# A nanobody against a DUF4265 domain-containing protein

The target was a DUF4265 domain-containing protein from Actinomycetes.

Target sequence: MRTVFVFPTGERAETVASLDRYLPKQRNPWTLDGNLYIDIEDEQTGYLFSDWDPEDVAILEAAVGHHPTWAVQIDISGRIDGTTEVHRMIALLLEHGGVATDDYTPHPWTLPEILSGAVDGLRFFDFRGYRELTREDERF

Starting nanobody, numbered sequentially rather than by an antibody scheme: QLQLVESGGGLVQAGGSMRLSCAASRNIKFFIMGWHRQAPGKQRELVAKIVVESTWYADSVKGRFTISRDNTKNTVYLQMNSLKVEDTAVYYCAAKRTETSDIYWGQGTQVTVSS

The predicted pose of the binder on its target:
Amino acid sequence: MRTVFVFPTGERAETVASLDRYLPKQRNPWTLDGNLYIDIEDEQTGYLFSDWDPEDVAILEAAVGHHPTWAVQIDISGRIDGTTEVHRMIALLLEHGGVATDDYTPHPWTLPEILSGAVDGLRFFDFRGYRELTREDERF
Amino acid sequence: QLQLVESGGGLVQAGGSMRLSCAASRNIKFFIMGWHRQAPGKQRELVAKIVVESTWYADSVKGRFTISRDNTKNTVYLQMNSLKVEDTAVYYCAAKRTETSDIYWGQGTQVTVSS
Repeated sequence: MRTVFVFPTGERAETVASLDRYLPKQRNPWTLDGNLYIDIEDEQTGYLFSDWDPEDVAILEAAVGHHPTWAVQIDISGRIDGTTEVHRMIALLLEHGGVATDDYTPHPWTLPEILSGAVDGLRFFDFRGYRELTREDERF
Repeated sequence: QLQLVESGGGLVQAGGSMRLSCAASRNIKFFIMGWHRQAPGKQRELVAKIVVESTWYADSVKGRFTISRDNTKNTVYLQMNSLKVEDTAVYYCAAKRTETSDIYWGQGTQVTVSS
């Protein structure tokens, strides 16, 4: 399953309130059209950075200015491309700052970077671009 | 920085099966993981690779070999079924960060398929 993590600036409760307003009559976990599944992941559950190398966590910490203790987890259905839907949710969640990460690199993407398209030839949550890169690097 | 140690190689009869393992010394999240092989007198060739959930296989092994990963164990696997004498080679685990070009190599494990 394709996943994005979002680290908004501000308090967890403010993010929950934004999600409750955007997706009325819902509470954590939220869904968008049955295609995005949105949950708050807390570090105290033990899963937030369980598969991260400490050096990669440090990159994120430098960008955020502290060690994140929670994130918005967005899982994307295989039934859709998901780029438009993910960008909508990221625009809501990062309205007041923060960063997001995808499954492909530890780069902490800012909203301007996501909207502008590319950092070093890579795009945020670019499933098709990573597939093309994989095919072209056959000598790997 | 990253060390890769292959295991699971050995002698197997044609038509048999074997599973190779590759233990990484650190988390393999954000790595492209792959298996290469080198038969005697031949160039090293890519056999299979995995990027997140997407897999790629050389034509010579499609339908017989399966690459998989377990990030919680920092381990990559190659399940080899319907083995042929032509699969005899030293098998190497390889890893590459998605955003860089540096490749890390294991020391290899011998697979010998007897007729």

All structures and outcomes here were computed, not measured, and real binding may differ.

## Beside the target's C-terminal region

Step 1. Following G34→D in CDR1, predicted binding was greatly reduced. The glycine had only grazed target F140, and the variant could not be placed reliably. Aspartate probably added bulk and a hard-to-bury charge beside that aromatic ring. The starting design remained the parent.

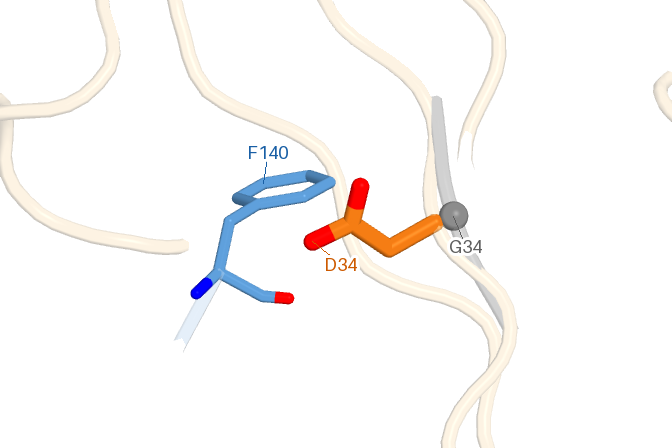
G34→D beside target F140, overlaid on the parent's pose, with the old side chain gray, the new one orange and the target blue. Only one of the repeated predictions is pictured each time, with dashes for its possible hydrogen bonds; only those that persist from model to model count as bonds in the text.

Step 2. Following R26→N, K49→L and V52→I, the nanobody was predicted to bind more weakly, and its pose became uncertain. Binder R26 had formed salt bridges with target D53 and E55, K49 had hydrogen-bonded to the backbone of target T134 and D137, and V52 had rested on target D103 and Y104. Removing the positive charges plausibly cost those polar contacts. None of the substitutions was kept.

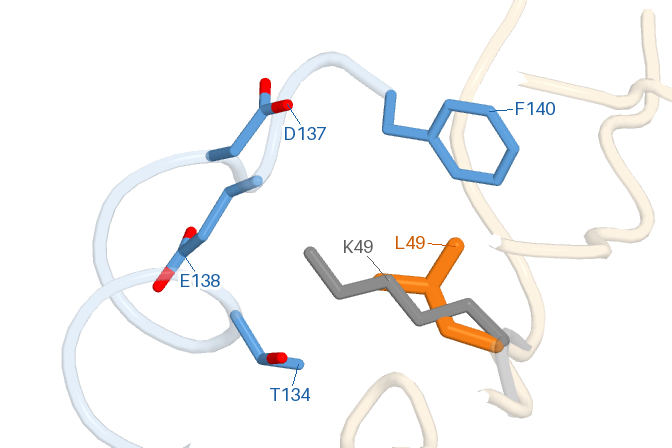
K49→L overlaid on the parent's pose, with target T134, D137, E138 and F140.

Step 3. Per the model, W56→Y in CDR2 probably enhanced recognition of the target. Tryptophan had merely brushed target E138, whereas tyrosine lay against R131, T134 and R135 of a target helix and hydrogen-bonded to the R131 backbone. A smaller ring tipped with a hydroxyl may have suited this polar surface. Binder I32, S54 and I103 also gained contact with target T134, R131 and R139, respectively, while binder L46 left target F140. This variant became the parent.

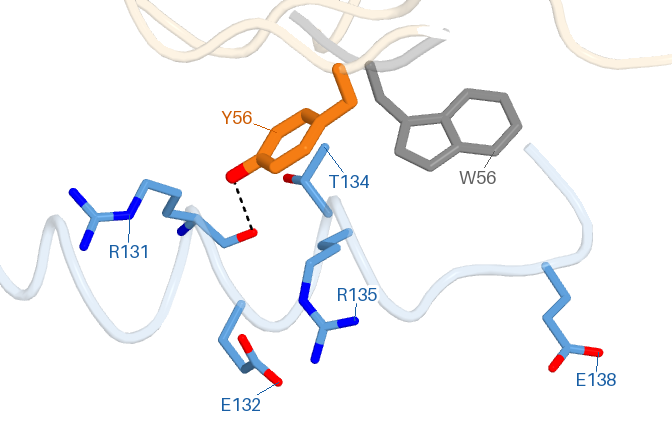
W56→Y with target R131, T134, R135 and E138.

Step 4. The expected effect of Y56→F, A94→V and A95→L was much weaker binding. No dependable pose emerged. Phenylalanine lacked the hydroxyl available to bond with target R131, and both enlarged CDR3 residues sat near target F140, where they may have caused crowding. These effects could not be separated, and the parent was retained.

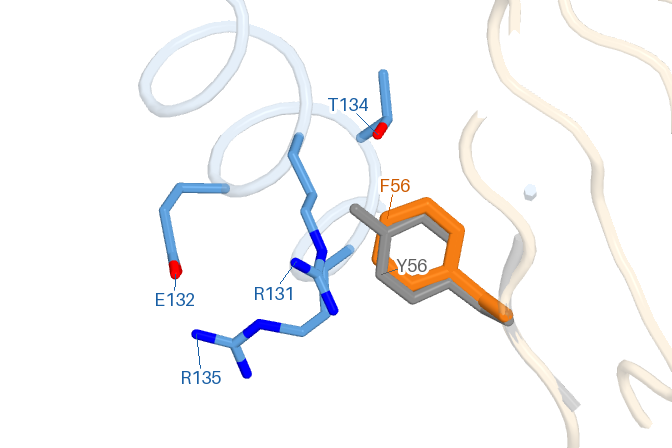
Y56→F with target R131, E132, T134 and R135.

## The CDRs across the interface

Step 5. N27→L, Y56→K and R97→Y produced far looser modelled binding than the parent, with no settled pose, and were dropped. Binder N27 had hydrogen-bonded to the backbone of target D51, which a leucine side chain cannot do. Tyrosine could not reproduce the salt bridge from binder R97 to target D56, and lysine at 56 would have faced the like charges of target R131 and R135.

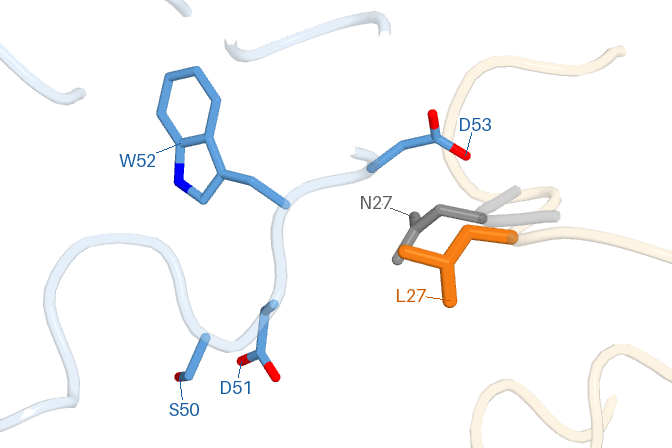
N27→L with target S50, D51, W52 and D53.

Step 6. Versus the parent, the I32→R, V52→Y and Y56→L variant was predicted to be much the weaker binder. Its placement was unreliable, and it was discarded. Binder I32 had fitted against target T134 and F140, and V52 against target D103 and Y104, so larger residues may have lacked room. Leucine also gave up the ring and hydroxyl that binder Y56 had presented to the target helix.

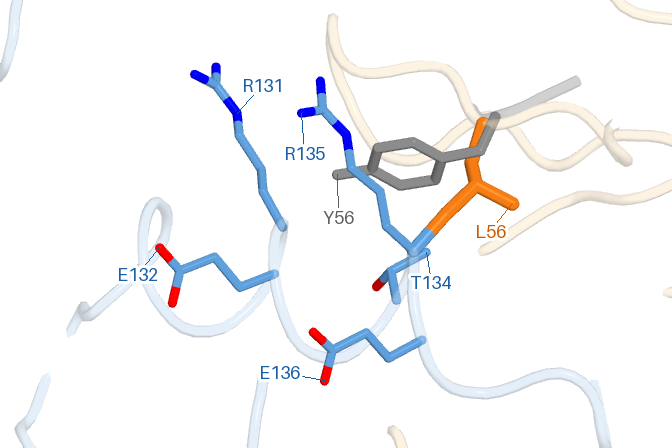
Y56→L with target R131, T134 and R135.

Step 7. Following V51→P, K96→D and R97→K, computed binding fell sharply, leaving no trustworthy pose. Proline may have distorted CDR2 where valine had met target Y104 and T134. Aspartate reversed the charge of a residue lying against target F140, near the acidic D137. Lysine at 97 kept the charge that had paired with target D56, though perhaps not the geometry. The parent stood.

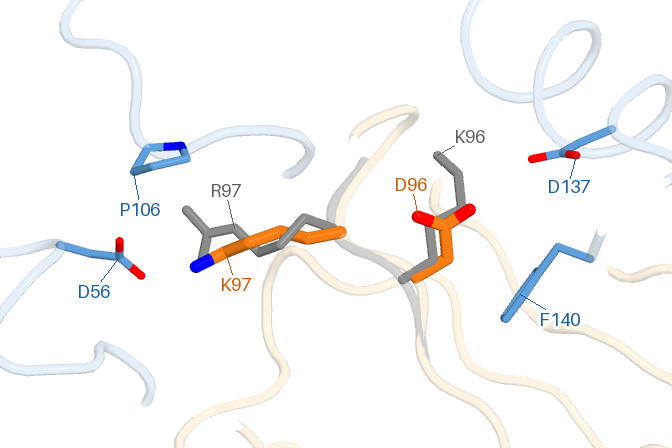
R97→K and K96→D overlaid on the parent's pose, with target D56, P106, D137 and F140.

Step 8. Following F30→M, I32→Q and E53→R, the nanobody was expected to bind far more weakly. It could not be positioned with confidence and was set aside. Binder F30 had nestled among target W52, D56 and the D103–P106 loop, a site that flexible methionine might fill less well than a flat ring. Glutamine put a polar group beside target F140, and arginine replaced the glutamate that had hydrogen-bonded to the backbone of target M1.

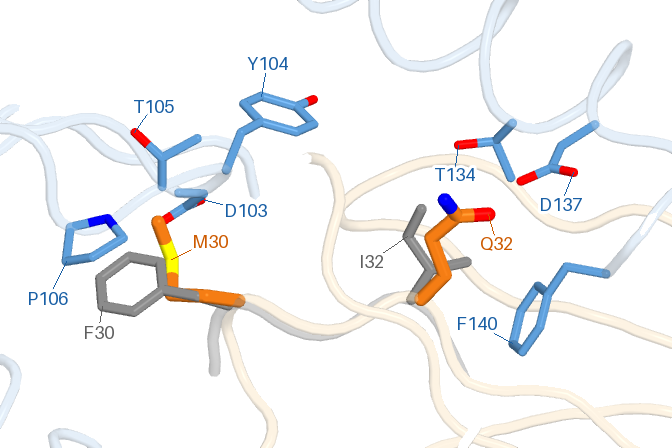
F30→M and I32→Q overlaid on the parent's pose, with target D103–P106, T134 and F140.

Step 9. The predicted effect of K49→Y, S54→W and R97→H was weaker binding. Binder Y49 hydrogen-bonded to the target backbone at R131 and R135, where lysine had reached T134, D137 and F140. Binder W54 lay against target F127 and R131, and E99 gained contacts with target I59, P106 and H107. However, binder H97 made only a hydrogen bond to target D56 in place of a salt bridge, K29 lost its bridge to target D103, and N27 lost its packing against target D51 and W52. These losses apparently outweighed the gains, and the parent was kept.

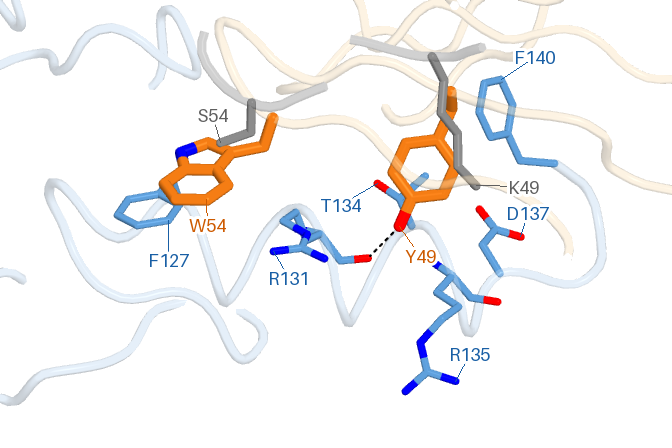
K49→Y and S54→W with target F127, R131, T134, R135 and F140.

Step 10. Compared with the parent, K29→A, V52→T and S101→G gave much looser predicted binding and an unresolved pose. Alanine could not make the salt bridges from binder K29 to target D51 and D103. Threonine added polarity against target Y104, while glycine may have loosened CDR3 where its backbone had bonded to target R139. Any of these could have contributed, and none was carried forward.

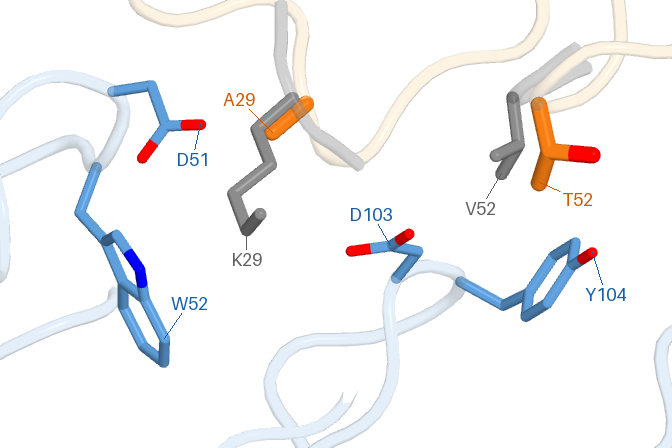
K29→A and V52→T overlaid on the parent's pose, with target D51, W52, D103 and Y104.

Step 11. Against the parent, the K29→E, M33→G and V51→I variant was modelled as a far weaker binder. It had no convincing pose and was dropped. Glutamate would probably have been repelled by target D51 and D103. Binder M33 had hardly touched target F140, so glycine there may instead have unsettled the nanobody's fold. The effect of isoleucine beside target Y104 and T134 was not isolated.

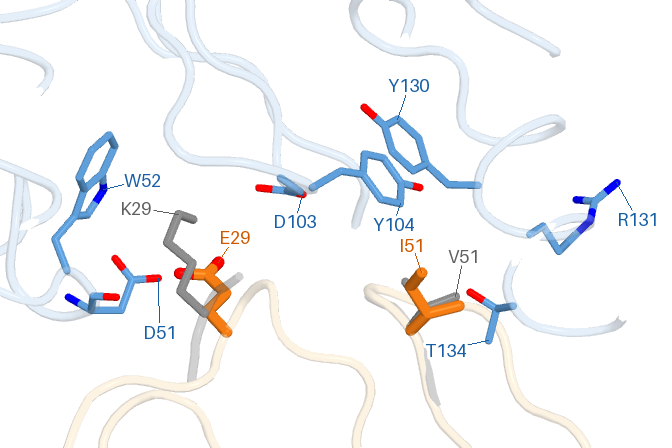
V51→I and K29→E overlaid on the parent's pose, with target D51, D103, Y104 and T134.

## Around target F140

Step 12. Following I32→L, predicted binding was essentially unaltered. Leucine met target T134 and F140 as isoleucine had, suggesting that either hydrophobic shape could serve. Binder Y56 lost its hydrogen bond to target R131 and its packing against R131 and T134; the contacts did not explain why this cost so little. The parent kept I32.

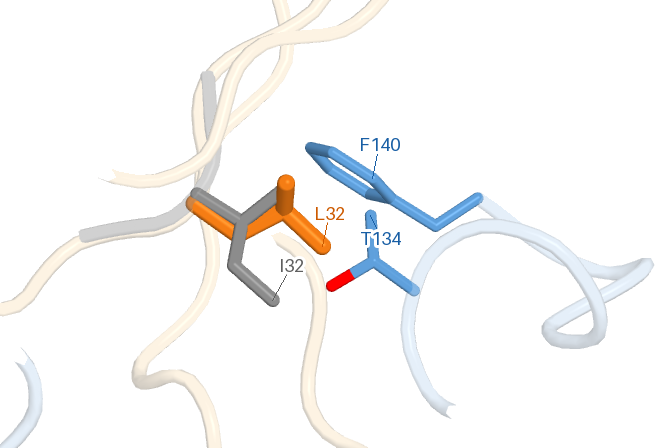
I32→L with target T134 and F140.

Step 13. Following K29→F, I32→T and V51→I, the nanobody bound far more weakly in the model, without a reliable pose. Phenylalanine offered no charge to target D51 and D103, and threonine offered less hydrophobic surface to target F140. Isoleucine at 51 again came with other substitutions that could account for the decline. The parent was unchanged.

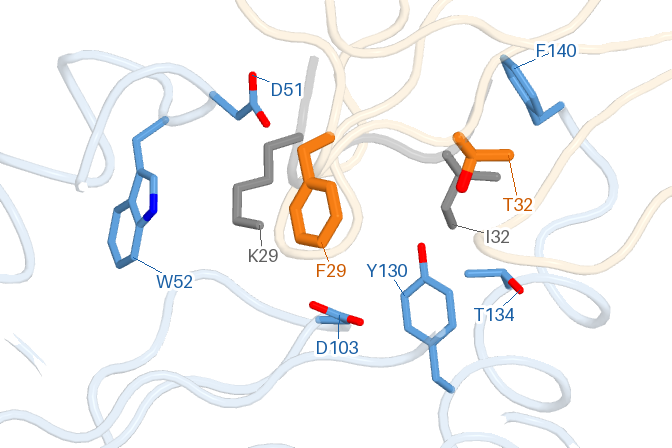
K29→F and I32→T with target D51, W52, D103, T134 and F140.

Step 14. Per the model, A94→R probably impaired recognition of the target. Arginine traded alanine's packing against target F140 for a salt bridge with target E138. Binder E99 gained contact with target P106, but binder I32 and H36 both lost F140, and K49 lost its bond to the backbone of target D137. The long side chain seemed to disrupt the seat for the aromatic ring, at a cost the new bridge did not repay. Alanine was retained.

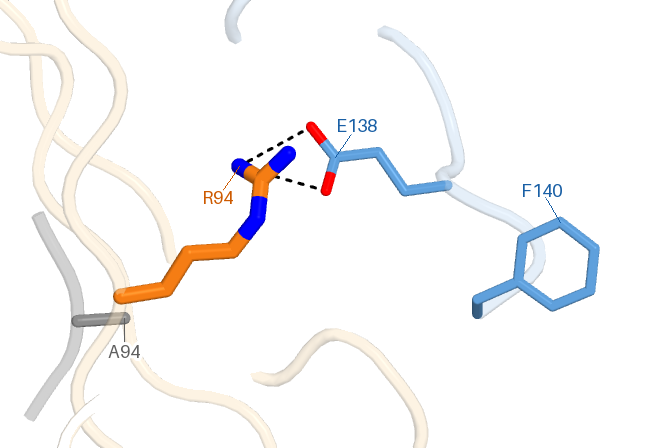
A94→R with target E138 and F140.

Step 15. The computed effect of I32→S, V52→I and I103→Y was much weaker binding. The nanobody shifted on the target. Binder positions 32 and 103 both left target F140, with S32 only skimming target P106 and Y103 skimming target D53 and E55. Binder I52 moved to target H107, W109, V119 and L122, while R26 and N27 lost packing along target D51–D53. Altering the aliphatic residues around F140 may have released an anchor. The variant was not kept.

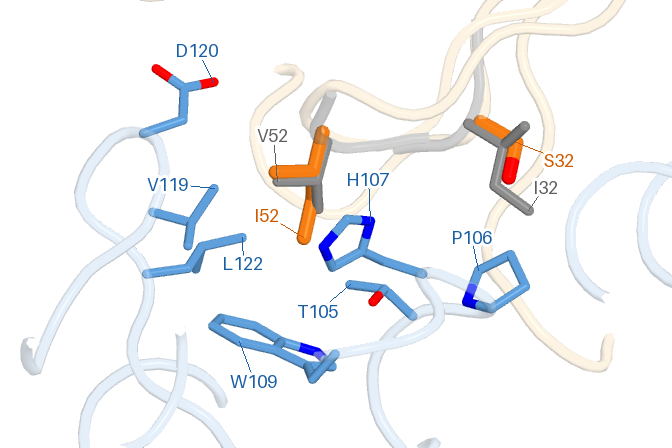
V52→I and I32→S, with the parent overlaid on the variant's pose, beside target P106, H107, W109, V119 and L122.

## The target's charged patches and N-terminus

Step 16. R26→N, K29→A and F30→T produced far looser predicted binding than the parent and were discarded. No clear pose was found. Together they removed the CDR1 charges that had paired with target D51, D53, E55 and D103, along with the ring lodged between target W52 and the D103–P106 loop. CDR1 was probably left with little to hold this acidic surface.

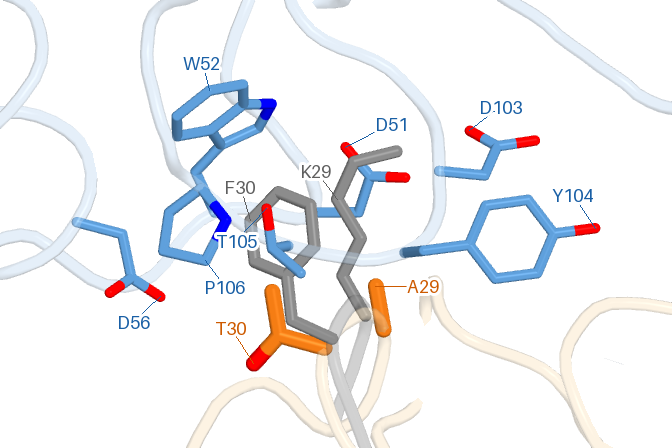
F30→T and K29→A overlaid on the parent's pose, with target D51, W52, D56 and D103–P106.

Step 17. Versus the parent, the K29→R, V51→I and S54→D variant was predicted to be the stronger binder. Arginine preserved the salt bridges to target D51 and D103 and the packing against W52. Isoleucine, one carbon larger than valine, kept target Y104 and T134 and also reached Y130. Aspartate stayed against target R131 and added a salt bridge to it. The gain could not be assigned to one substitution, but I51 was evidently tolerated in this setting. This variant became the parent.

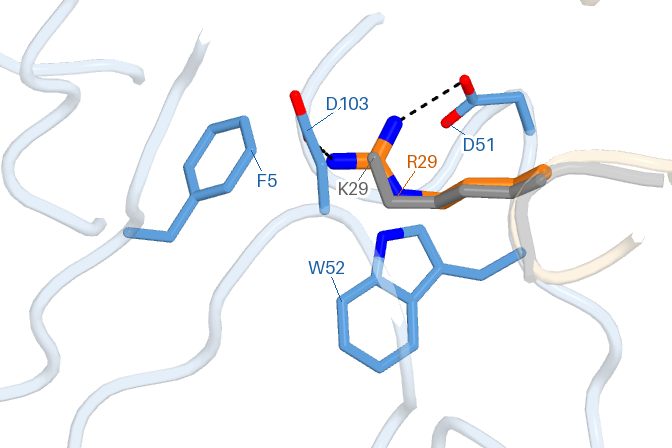
K29→R with target F5, D51, W52 and D103.

Step 18. Following E53→D in the binder, modelled binding was about the same. The shorter acid kept the hydrogen bond to the backbone of target M1 but no longer lay against that residue, suggesting that this packing mattered little. The parent kept E53.

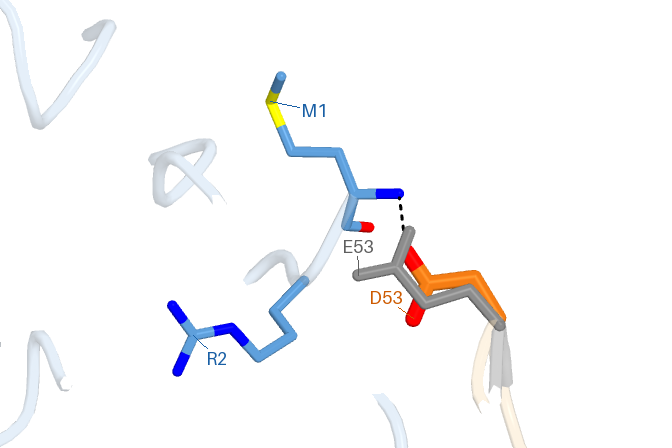
Binder E53→D with target M1 and R2.

## The whole interface

The best design came from step 17 and carried K29→R, V51→I, S54→D and W56→Y. It was predicted to bind far better than the starting nanobody, with moderate confidence in its interface.

Final sequence: QLQLVESGGGLVQAGGSMRLSCAASRNIRFFIMGWHRQAPGKQRELVAKIIVEDTYYADSVKGRFTISRDNTKNTVYLQMNSLKVEDTAVYYCAAKRTETSDIYWGQGTQVTVSS

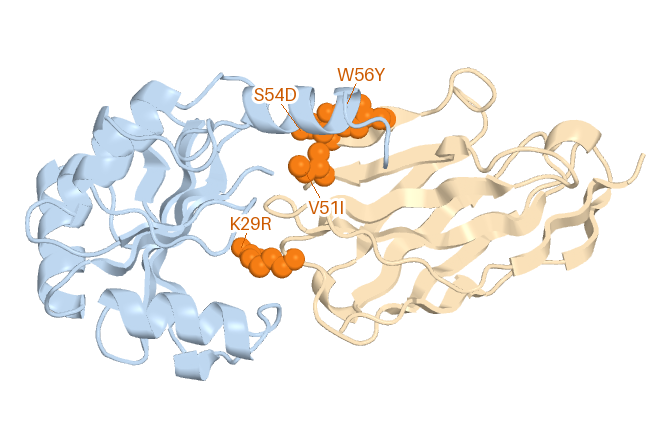
The final complex, with the target pale blue, the binder pale orange and the side chains that differ from the start as orange spheres.

The predictions favored positive side chains at binder positions 26, 29 and 97, facing target D51, D53, E55, D56 and D103, with the ring of binder F30 between target W52 and the D103–P106 loop. These preferences were inferred from contacts and combined substitutions.

Along the target's Y130–R135 helix, tyrosine was favored over tryptophan at binder position 56, the only gain traced to a single substitution. The best design also had lysine at 49 for bonds to the target backbone, aliphatic residues at 51 and 52 against target Y104, and an acid at 54 opposite target R131. Either acid served at binder position 53.

Target F140 was best accommodated by binder H36, K96 and I103, with isoleucine or leucine at 32 and small residues at 34 and 94. The predictions argued against adding bulk and charge at those small positions, stripping positive charge from CDR1, or trading established salt bridges for extra contact elsewhere.